Shaping a two-helix minibinder against a Paenibacillus protein

The target is a Paenibacillus protein containing a phospholipase C/D domain, and the sequence here may cover just one domain of it. The site is a largely helical surface, with aliphatic and aromatic side chains interspersed with charged ones.

The target sequence: MGSRIMHLIVANRIADSLSIVDKTPFLIGNIAPDAVRTKDSSHFFAGEIQDYSRNVDYKGFLHKYRSHAEDLYILGYFTHLIADDIWLKGFNLPWLRNRMEANEGLYKQYHNDFRLLNGKLLEHYGYKEELKNRLNHIPTIPDLEELNLQMSRSLCLMYLMIWIMTKRF

The starting binder, 66 residues forming two helices joined by a loop: MDEIEYEYDEAKEEFKKPMEAFKEEFKKNFGKNYDPDKLVRELEKELTEIFKEFSEDMEEYEEEKE

The two are predicted to dock like this:
């Protein structure tokens, strides 16, 4: 699924539906997979796009971090992985790949559309101030192999990117 | 009828199988504290809406190019 902002918007709505009061660790966990440079390990990717076997190993994630299973960071991270897996299986592989094979320009359009959609979604839900307030601190983060101090700094950059994107819209 | 509406219905069917799979896993690990039906409903709603908006934008791009 497209971007950190799109994941944040979806996660914030899920937090409300699940009645999560302390949203900050949930939201931080949710964007953590995207806080590093594109690594298959942080997204728990398996398989290959070319043979349509690409998937997200969220079961492996839950097993690996089973000692943290009740942490809101883990729930947030899991929610990111699930959203990516559903998007991959329900949209990307069955719909988008065929169109990209037929139209070379679609790759650029795909990325441009997510950028524009981020602005539309943020404006529509009015979440800018809430997300700013929820993301102004980095909570205590569990020891995840995929998450470290460098990712904490990357999450601060995500906060700044939220401000930049809303000013441009 | 637009091709995008037919593809939306197909994508909705493709979402069902992965939704059921993760719902079972969520229920096992978090279901004591959190309602799995609320999670599935919200994810389906949001991802469907994002797909719909994205599909409409892609159709518009293709029309301009063609």
């Amino acid at each position: 699924m497209g971007s950190r902002i799109m994941h944040l918007i979806v996660a914030n709505r899920i937090a409300d539906s699940l009645s999560i009061v302390d949203k900050t660790p949930f939201l931080i966990g949710n964007i953590a997979p995207d806080a590093v440079r594109t690594k298959d390990s942080s997204h728990f990717f398996a398989g290959e796009i070319q043979d349509y076997s690409r998937n997200v190993d969220y079961k492996g994630f839950l097993h690996k971090y089973r000692s943290h299973a009740e942490d809101l960071y883990i729930l947030g991270y899991f929610t990111h992985l699930i959203a990516d897996d559903i998007w991959l299986k329900g949209f990307n592989l069955p719909w988008l790949r065929n169109r990209m094979e037929a139209n070379e320009g679609l790759y650029k359009q795909y990325h441009n559309d997510f950028r524009l959609l981020n602005g539309k979604l943020l404006e529509h839900y009015g979440y800018k101030e809430e997300l700013k307030n929820r993301l102004n601190h980095i909570p205590t983060i569990p020891d995840l192999e995929e998450l470290n101090l460098q990712m904490s700094r990357s999450l601060c950059l995500m906060y700044l990117m939220i401000w930049i994107m809303t000013k441009r819209f | 009828m637009d091709e995008i509406e037919y593809e939306y219905d197909e994508a909705k069917e493709e979402f069902k199988k992965p939704m059921e799979a993760f719902k079972e896993e969520f229920k096992k690990n978090f279901g004591k504290n959190y309602d799995p039906d609320k999670l599935v409903r919200e994810l389906e709603k949001e991802l469907t809406e994002i797909f719909k908006e994205f599909s409409e934008d892609m159709e518009e791009y293709e029309e301009e190019k063609e």

Every structure here is a model, and every binding outcome is a prediction drawn from those models, not a measurement. Each trial makes one or more swaps in the template, the best binder so far, and is compared with it.

The first trial puts valine in place of Phe15, tyrosine in place of Phe26, leucine in place of Phe54 and glutamate in place of Lys65. Predicted affinity is far lower, and no reliable complex emerges. In the template, Phe15 rests on the target's Ile86 and Phe91, Phe26 on its Leu75 and Phe78, and Phe54 among its Phe91, Trp95, Tyr110 and Phe114. Several hydrophobic patches are disturbed together, so no single swap can be blamed.

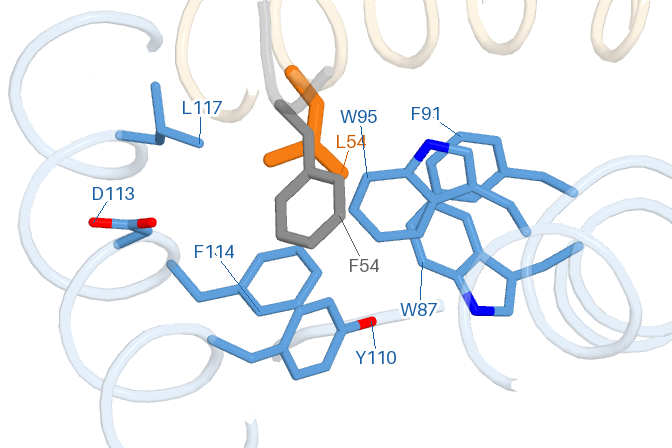
Leucine in place of Phe54 near the target's Phe91, Tyr110 and Phe114, with the old side chain gray, the new one orange and target residues blue. Only one of the repeated predictions is pictured each time, with dashes for its possible hydrogen bonds; the text goes by what most predictions agree on, which may be fewer bonds.

Next come valine in place of Phe22, histidine in place of Phe26, glutamine in place of Phe30 and glutamine in place of Glu42. Computed binding goes down sharply, leaving the pose uncertain. The original rings cover a target strip including Tyr58, Leu62, Leu75, Phe78 and Ile82, while Glu42 forms a salt bridge with the target's Arg13. Smaller or more polar replacements plausibly cover that strip poorly, and glutamine lacks the charge for the bridge.

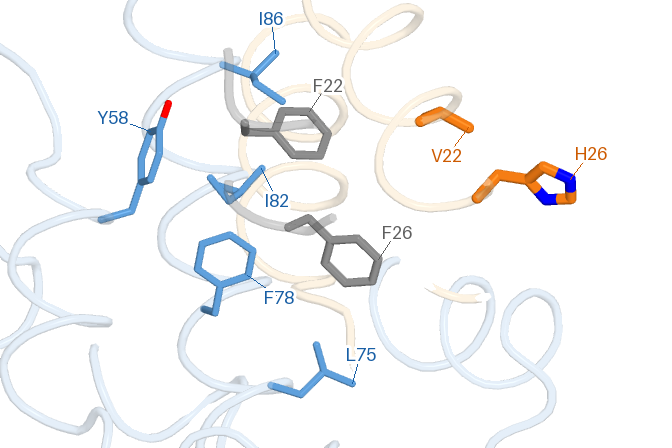
Valine in place of Phe22 and histidine in place of Phe26, overlaid on the earlier pose near the target's Tyr58, Phe78 and Ile82.

Trial three has only tyrosine in place of Lys38. It ranks far worse, with no dependable pose. The lysine merely grazes the target's Ser17 and Leu18, so its contacts do not explain the loss.

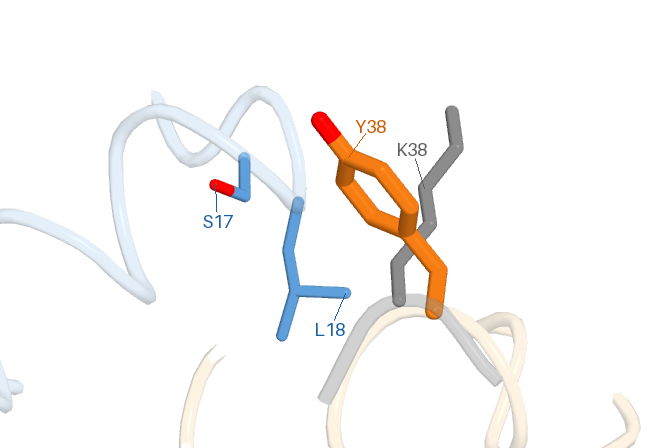
Tyrosine in place of Lys38, beside the target's Ser17 and Leu18.

With glutamate in place of Ala21, predicted affinity is essentially unchanged. Alanine brushes the target's Tyr58; glutamate also comes near its Lys89, but forms no salt bridge.

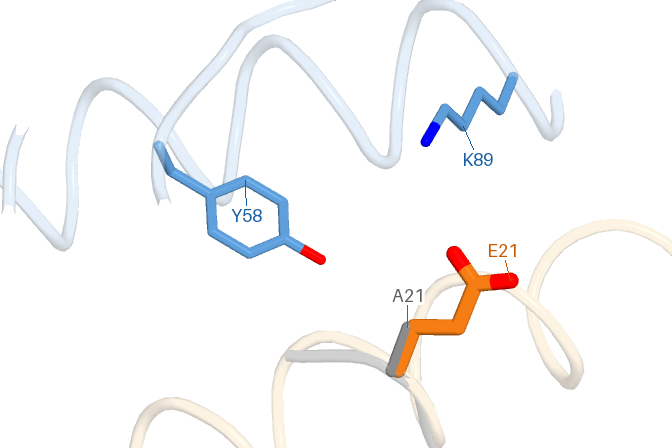
Glutamate in place of Ala21, with the target's Tyr58 and Lys89.

Trial five puts tyrosine in place of Phe22, and predicted affinity is higher. The ring keeps its packing against the target's Tyr58, Ile82 and Ile86, and the residue now hydrogen bonds to Asp85 and the backbone of Ile86. Nearby contacts shift too, but the likely benefit is a hydroxyl that finds a polar partner without giving up the ring's packing. This design becomes the template.

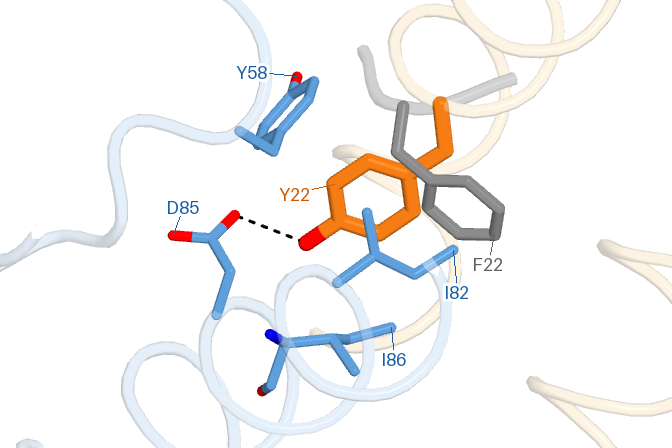
Tyrosine in place of Phe22, among the target's Tyr58, Ile82, Asp85 and Ile86.

Isoleucine in place of Glu14 then ranks about level. The side chain trades contact with the target's Gly90 for contact with its Pro94, apparently an even exchange.

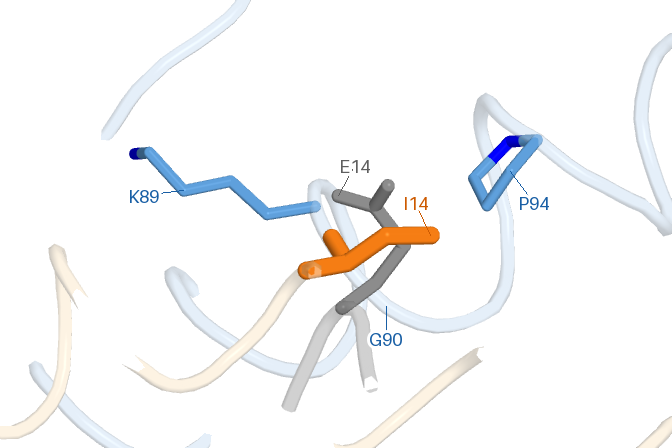
Isoleucine in place of Glu14, near the target's Gly90 and Pro94.

Trial seven combines aspartate in place of Glu14, glutamine in place of Tyr34, aspartate in place of Glu42 and leucine in place of Phe54. The set is computed to be strongly unfavorable and yields no trustworthy pose. In the template, the loop residue Tyr34 lies against the target's Leu18, Ile20, Leu72 and Leu75, a greasy patch that glutamine may suit poorly. Aspartate may also be too short to reach the target's Arg13 as Glu42 does. Leu54 appears in another loss, though again not alone.

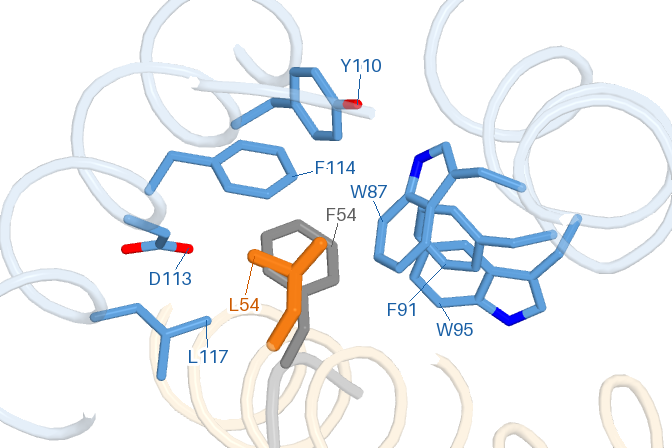
Leucine in place of Phe54, with the target's Trp87, Phe91, Tyr110 and Phe114.

The eighth trial brings tyrosine in place of Leu39, valine in place of Glu46, leucine in place of Tyr61 and asparagine in place of Lys65. Computed binding goes up. Where Leu39 packs against the target's Ile14, tyrosine also reaches Leu18 and Phe78 and hydrogen bonds to Thr79. Val46 stays against the target's Val10 and Arg13 but gives up the salt bridge to Arg13, which the binder's Glu49 takes over. Leu61 keeps contact with the target's Gln109, and Asn65 adds a hydrogen bond to it. Tyr39 is an appealing explanation, but the credit belongs to the group, and all four swaps enter the template.

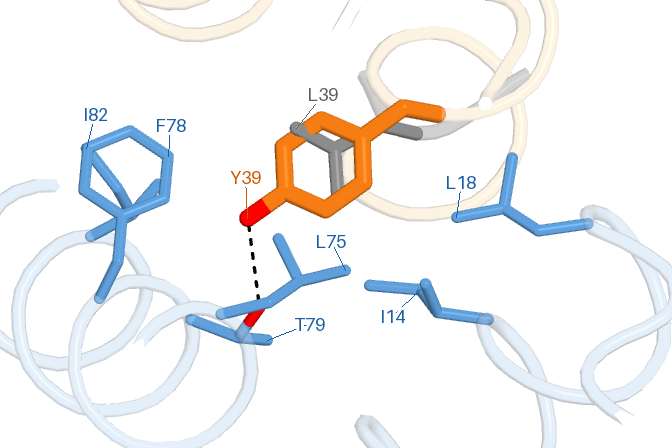
Tyrosine in place of Leu39, among the target's Ile14, Leu18, Phe78 and Thr79.

Arginine in place of Asn33 leaves computed binding about where it was. Arginine gains a salt bridge with the target's Glu70, which asparagine only skims, but the binder's Lys32 loses its own bridge to that residue. One partner seems simply to replace another.

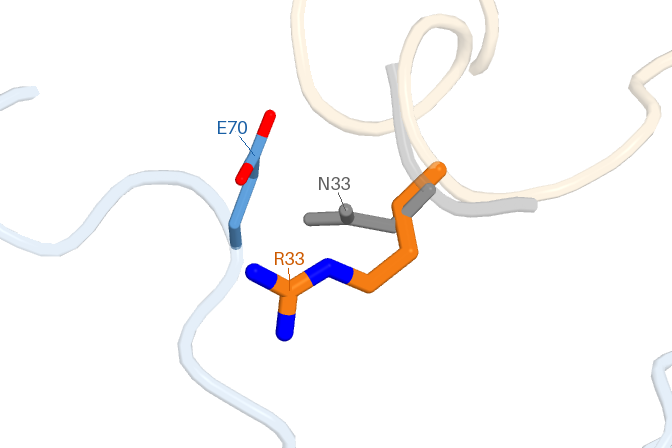
Arginine in place of Asn33, beside the target's Glu70.

Trial ten has glutamine in place of Glu7, arginine in place of Leu43, tyrosine in place of Phe51 and methionine in place of Phe54. It ranks far lower, and its pose is unresolved. Leu43 normally sits against the target's Ile14, Ile82 and Ile86, where burying a charge would probably be costly. The other swaps alter contacts around the target's Trp87, Phe91 and Trp95, so the cause remains open.

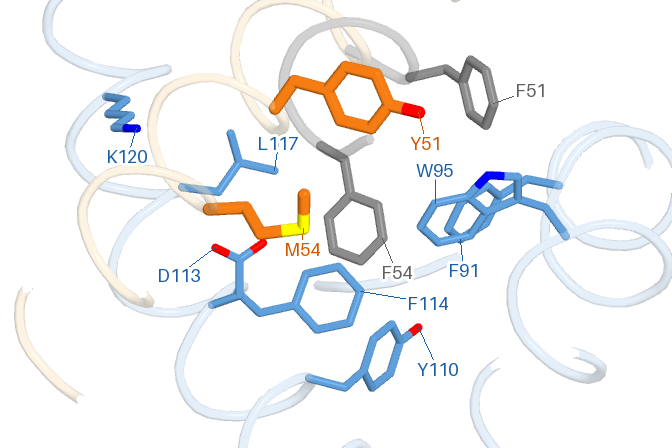
Methionine in place of Phe54 and tyrosine in place of Phe51, overlaid on the earlier pose near the target's Phe91, Trp95 and Phe114.

Then we have arginine in place of Glu25, tyrosine in place of Phe30, serine in place of Asp35 and isoleucine in place of Glu59. Predicted affinity is much lower, again without a credible pose. Glu25 lies against the target's Lys59, which could repel arginine. Phe30 nestles among its Leu62, Ala69, Ile74, Leu75 and Phe78, where a hydroxyl may find no partner. Asp35 and Glu59 hardly reach the target, but cannot be ruled out.

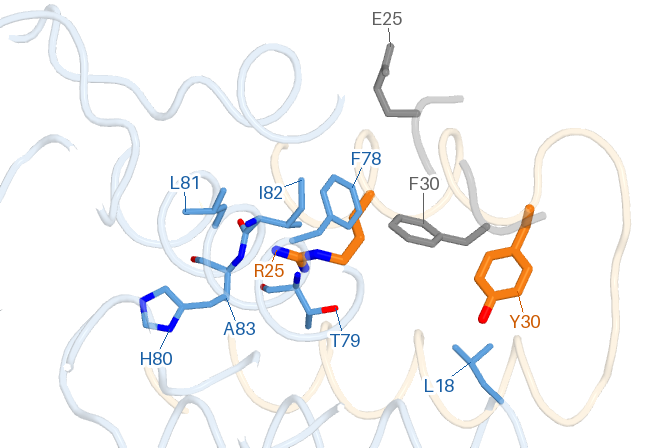
Tyrosine in place of Phe30 and arginine in place of Glu25, overlaid on the earlier pose with the target's Leu18, Phe78 and Ile82.

Trial twelve uses glutamine in place of Glu3, glutamine in place of Glu49, tyrosine in place of Phe51 and valine in place of Phe54. It ranks much the same. Position 3 remains marginal, and Gln49 replaces the salt bridge to the target's Arg13 with a hydrogen bond. Tyr51 retains the target's Trp87 and Phe91, while Val54 loses Tyr110 but still meets Trp87, Phe91, Phe114 and Leu117. So position 54 can do without a ring, at least in this company, and we should be wary of pinning the earlier losses on it.

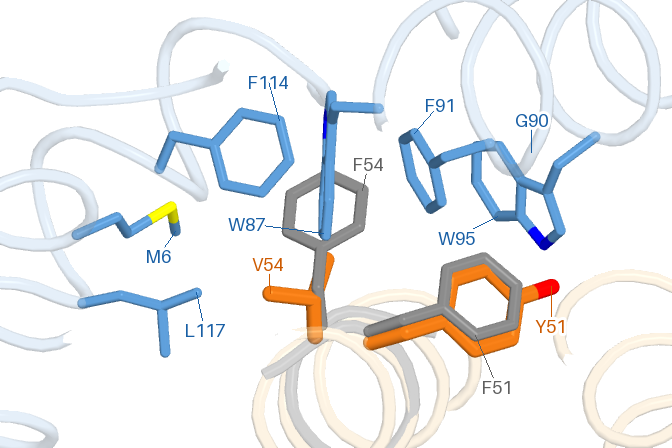
Valine in place of Phe54 and tyrosine in place of Phe51, near the target's Trp87, Phe91 and Phe114.

Glycine in place of Ala11 is computed to be neutral. Alanine only grazes the target's Gly90 and glycine makes no lasting contact, so there seems little to lose.

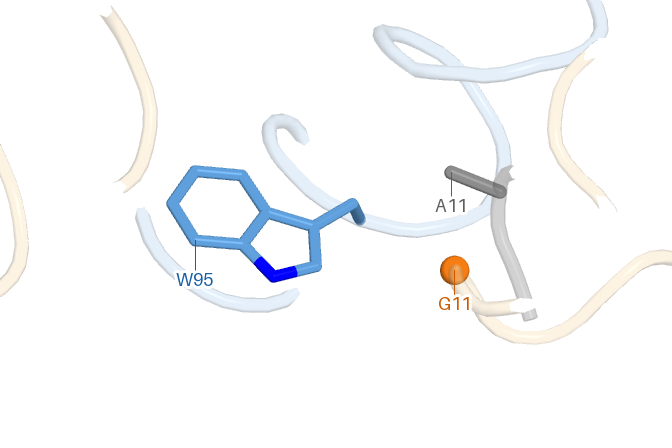
Glycine in place of Ala11, with the old binder overlaid on the new pose and the target's Trp95 shown.

Trial fourteen puts lysine in place of Glu7, leucine in place of Phe15, tyrosine in place of Leu47 and tryptophan in place of Glu59. Predicted affinity barely moves. Lys7 still leans on the target's Trp95, although repulsion replaces the salt bridge to Arg99. Leu15 and Tyr47 both keep contact with the target's Ile86, and Trp59 has no steady partner. Preserved packing may be what matters, though gains and losses could be cancelling.

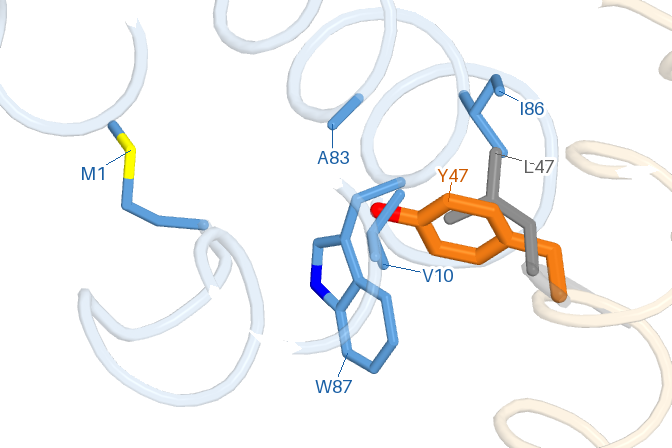
Tyrosine in place of Leu47, near the target's Val10, Ala83 and Ile86.

With serine in place of Ala11, glutamate in place of Lys38, phenylalanine in place of Leu61 and methionine in place of Asn65, the design ranks no higher or lower to speak of. Glu38 gains a hydrogen bond to the target's Ser17 and Phe61 adds packing on its Leu106, while Met65 loses the hydrogen bond to its Gln109. Ser11 makes no steady contact. Position 38 therefore need not be lysine.

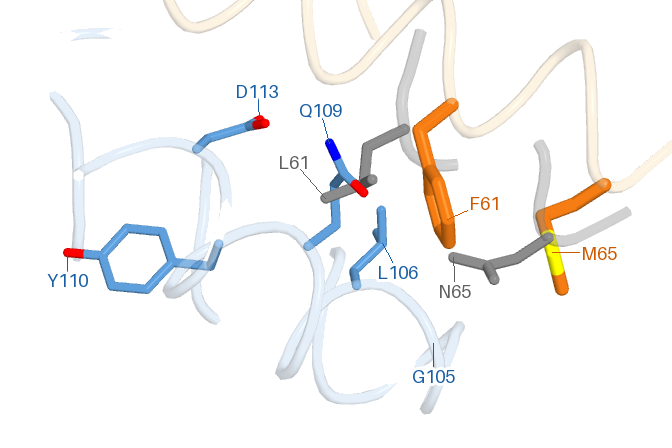
Phenylalanine in place of Leu61 and methionine in place of Asn65, near the target's Leu106 and Gln109.

Trial sixteen introduces glutamate in place of Phe30, glycine in place of Asn33, phenylalanine in place of Leu43 and isoleucine in place of Asn65. Computed binding goes down. Glu30 abandons the hydrophobic pocket around the target's Leu62 and Leu75, and Gly33 has no partner. Phe43 spreads onto the target's Val10, Thr79 and Ala83, and Ile65 trades a hydrogen bond for packing on its Leu106. The vacated pocket is the likeliest cost, though it is not tested alone.

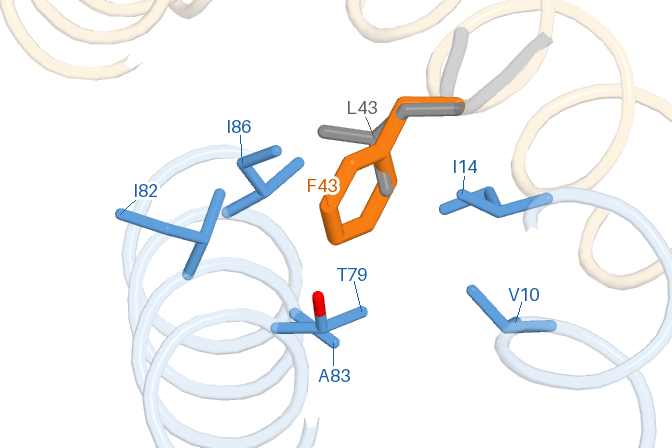
Phenylalanine in place of Leu43, among the target's Val10, Ile14, Thr79 and Ile82.

Glutamate in place of Lys45 leaves predicted affinity about the same. It removes a positive charge near the target's Arg13, but glutamate scarcely reaches that arginine, which suggests the repulsion matters little.

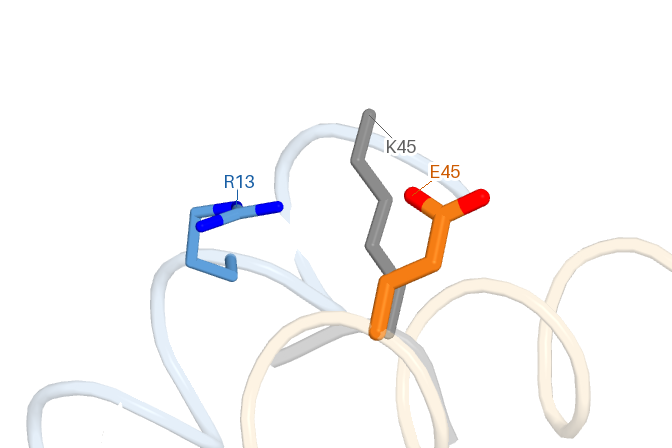
Glutamate in place of Lys45, beside the target's Arg13.

Leucine in place of Ser55 ranks level with the template. It turns a glancing contact with the target's Trp95 into real packing, yet brings no computed benefit, and the contacts do not say why.

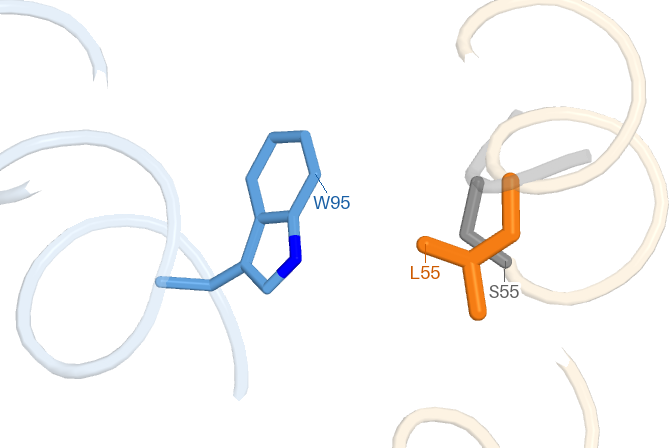
Leucine in place of Ser55, beside the target's Trp95.

Trial nineteen puts methionine in place of Glu7, and the swap is computed to be favorable. Glutamate's hydrogen bond to the target's Trp95 and salt bridge to its Arg99 disappear. Methionine keeps the packing on Trp95 and extends it to Phe91, so a flexible nonpolar chain seems to suit these rings better than a charged one. The swap is kept.

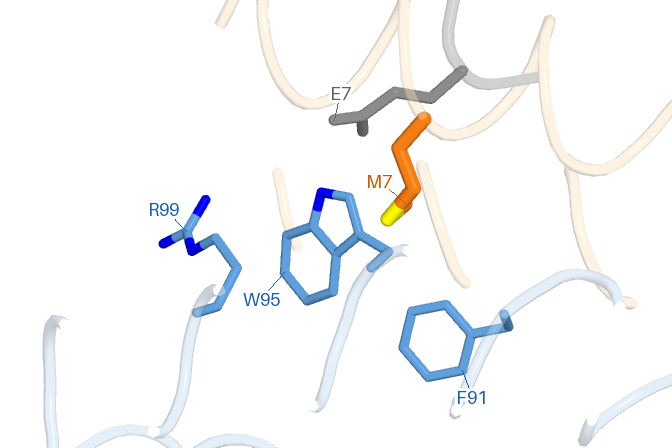
Methionine in place of Glu7, with the target's Phe91, Trp95 and Arg99.

That design is the best overall, carrying Met7, Tyr22, Tyr39, Val46, Leu61 and Asn65. It ranks far better than the start, and its interface is modeled with confidence.

Its sequence: MDEIEYMYDEAKEEFKKPMEAYKEEFKKNFGKNYDPDKYVRELEKVLTEIFKEFSEDMEELEEENE

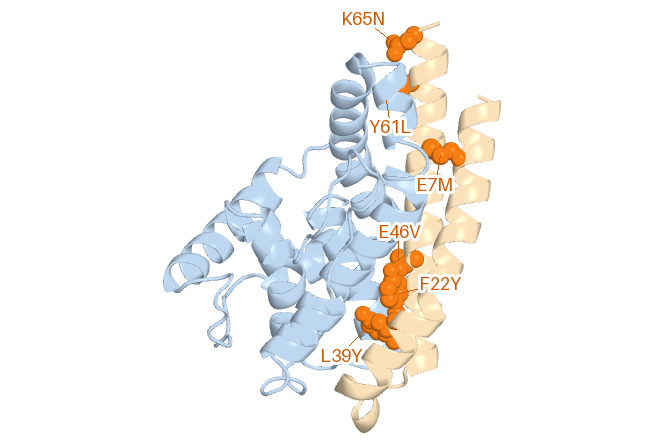
The final complex, with the target pale blue, the binder pale orange and side chains that differ from the start as orange spheres.

What the predictions favor for this target is broad hydrophobic coverage, with polar groups placed where they have partners. The clearest gains, each tested alone, are tyrosine at binder position 22, bonding to the target's Asp85, and methionine at 7, against its Phe91 and Trp95. Tyrosine at 39, reaching the target's Thr79, belongs to a favorable group. The models support keeping the binder's Phe26, Phe30 and Tyr34 over the target's Leu75 patch, Leu43 against its Ile14 and Ile82, and hydrophobic side chains at 15, 47, 51 and 54, where size has some latitude. The binder's Glu42 and Glu49 pair with the target's Arg13, though glutamine appears tolerable at 49.

The predictions argue against tyrosine at 38 and, less directly because those swaps come in groups, against added polarity at 26, 30 and 34 or a charge at 43. Extra contacts or charge adjustments at the rim, as at 21, 33, 45 and 55, are expected to do little.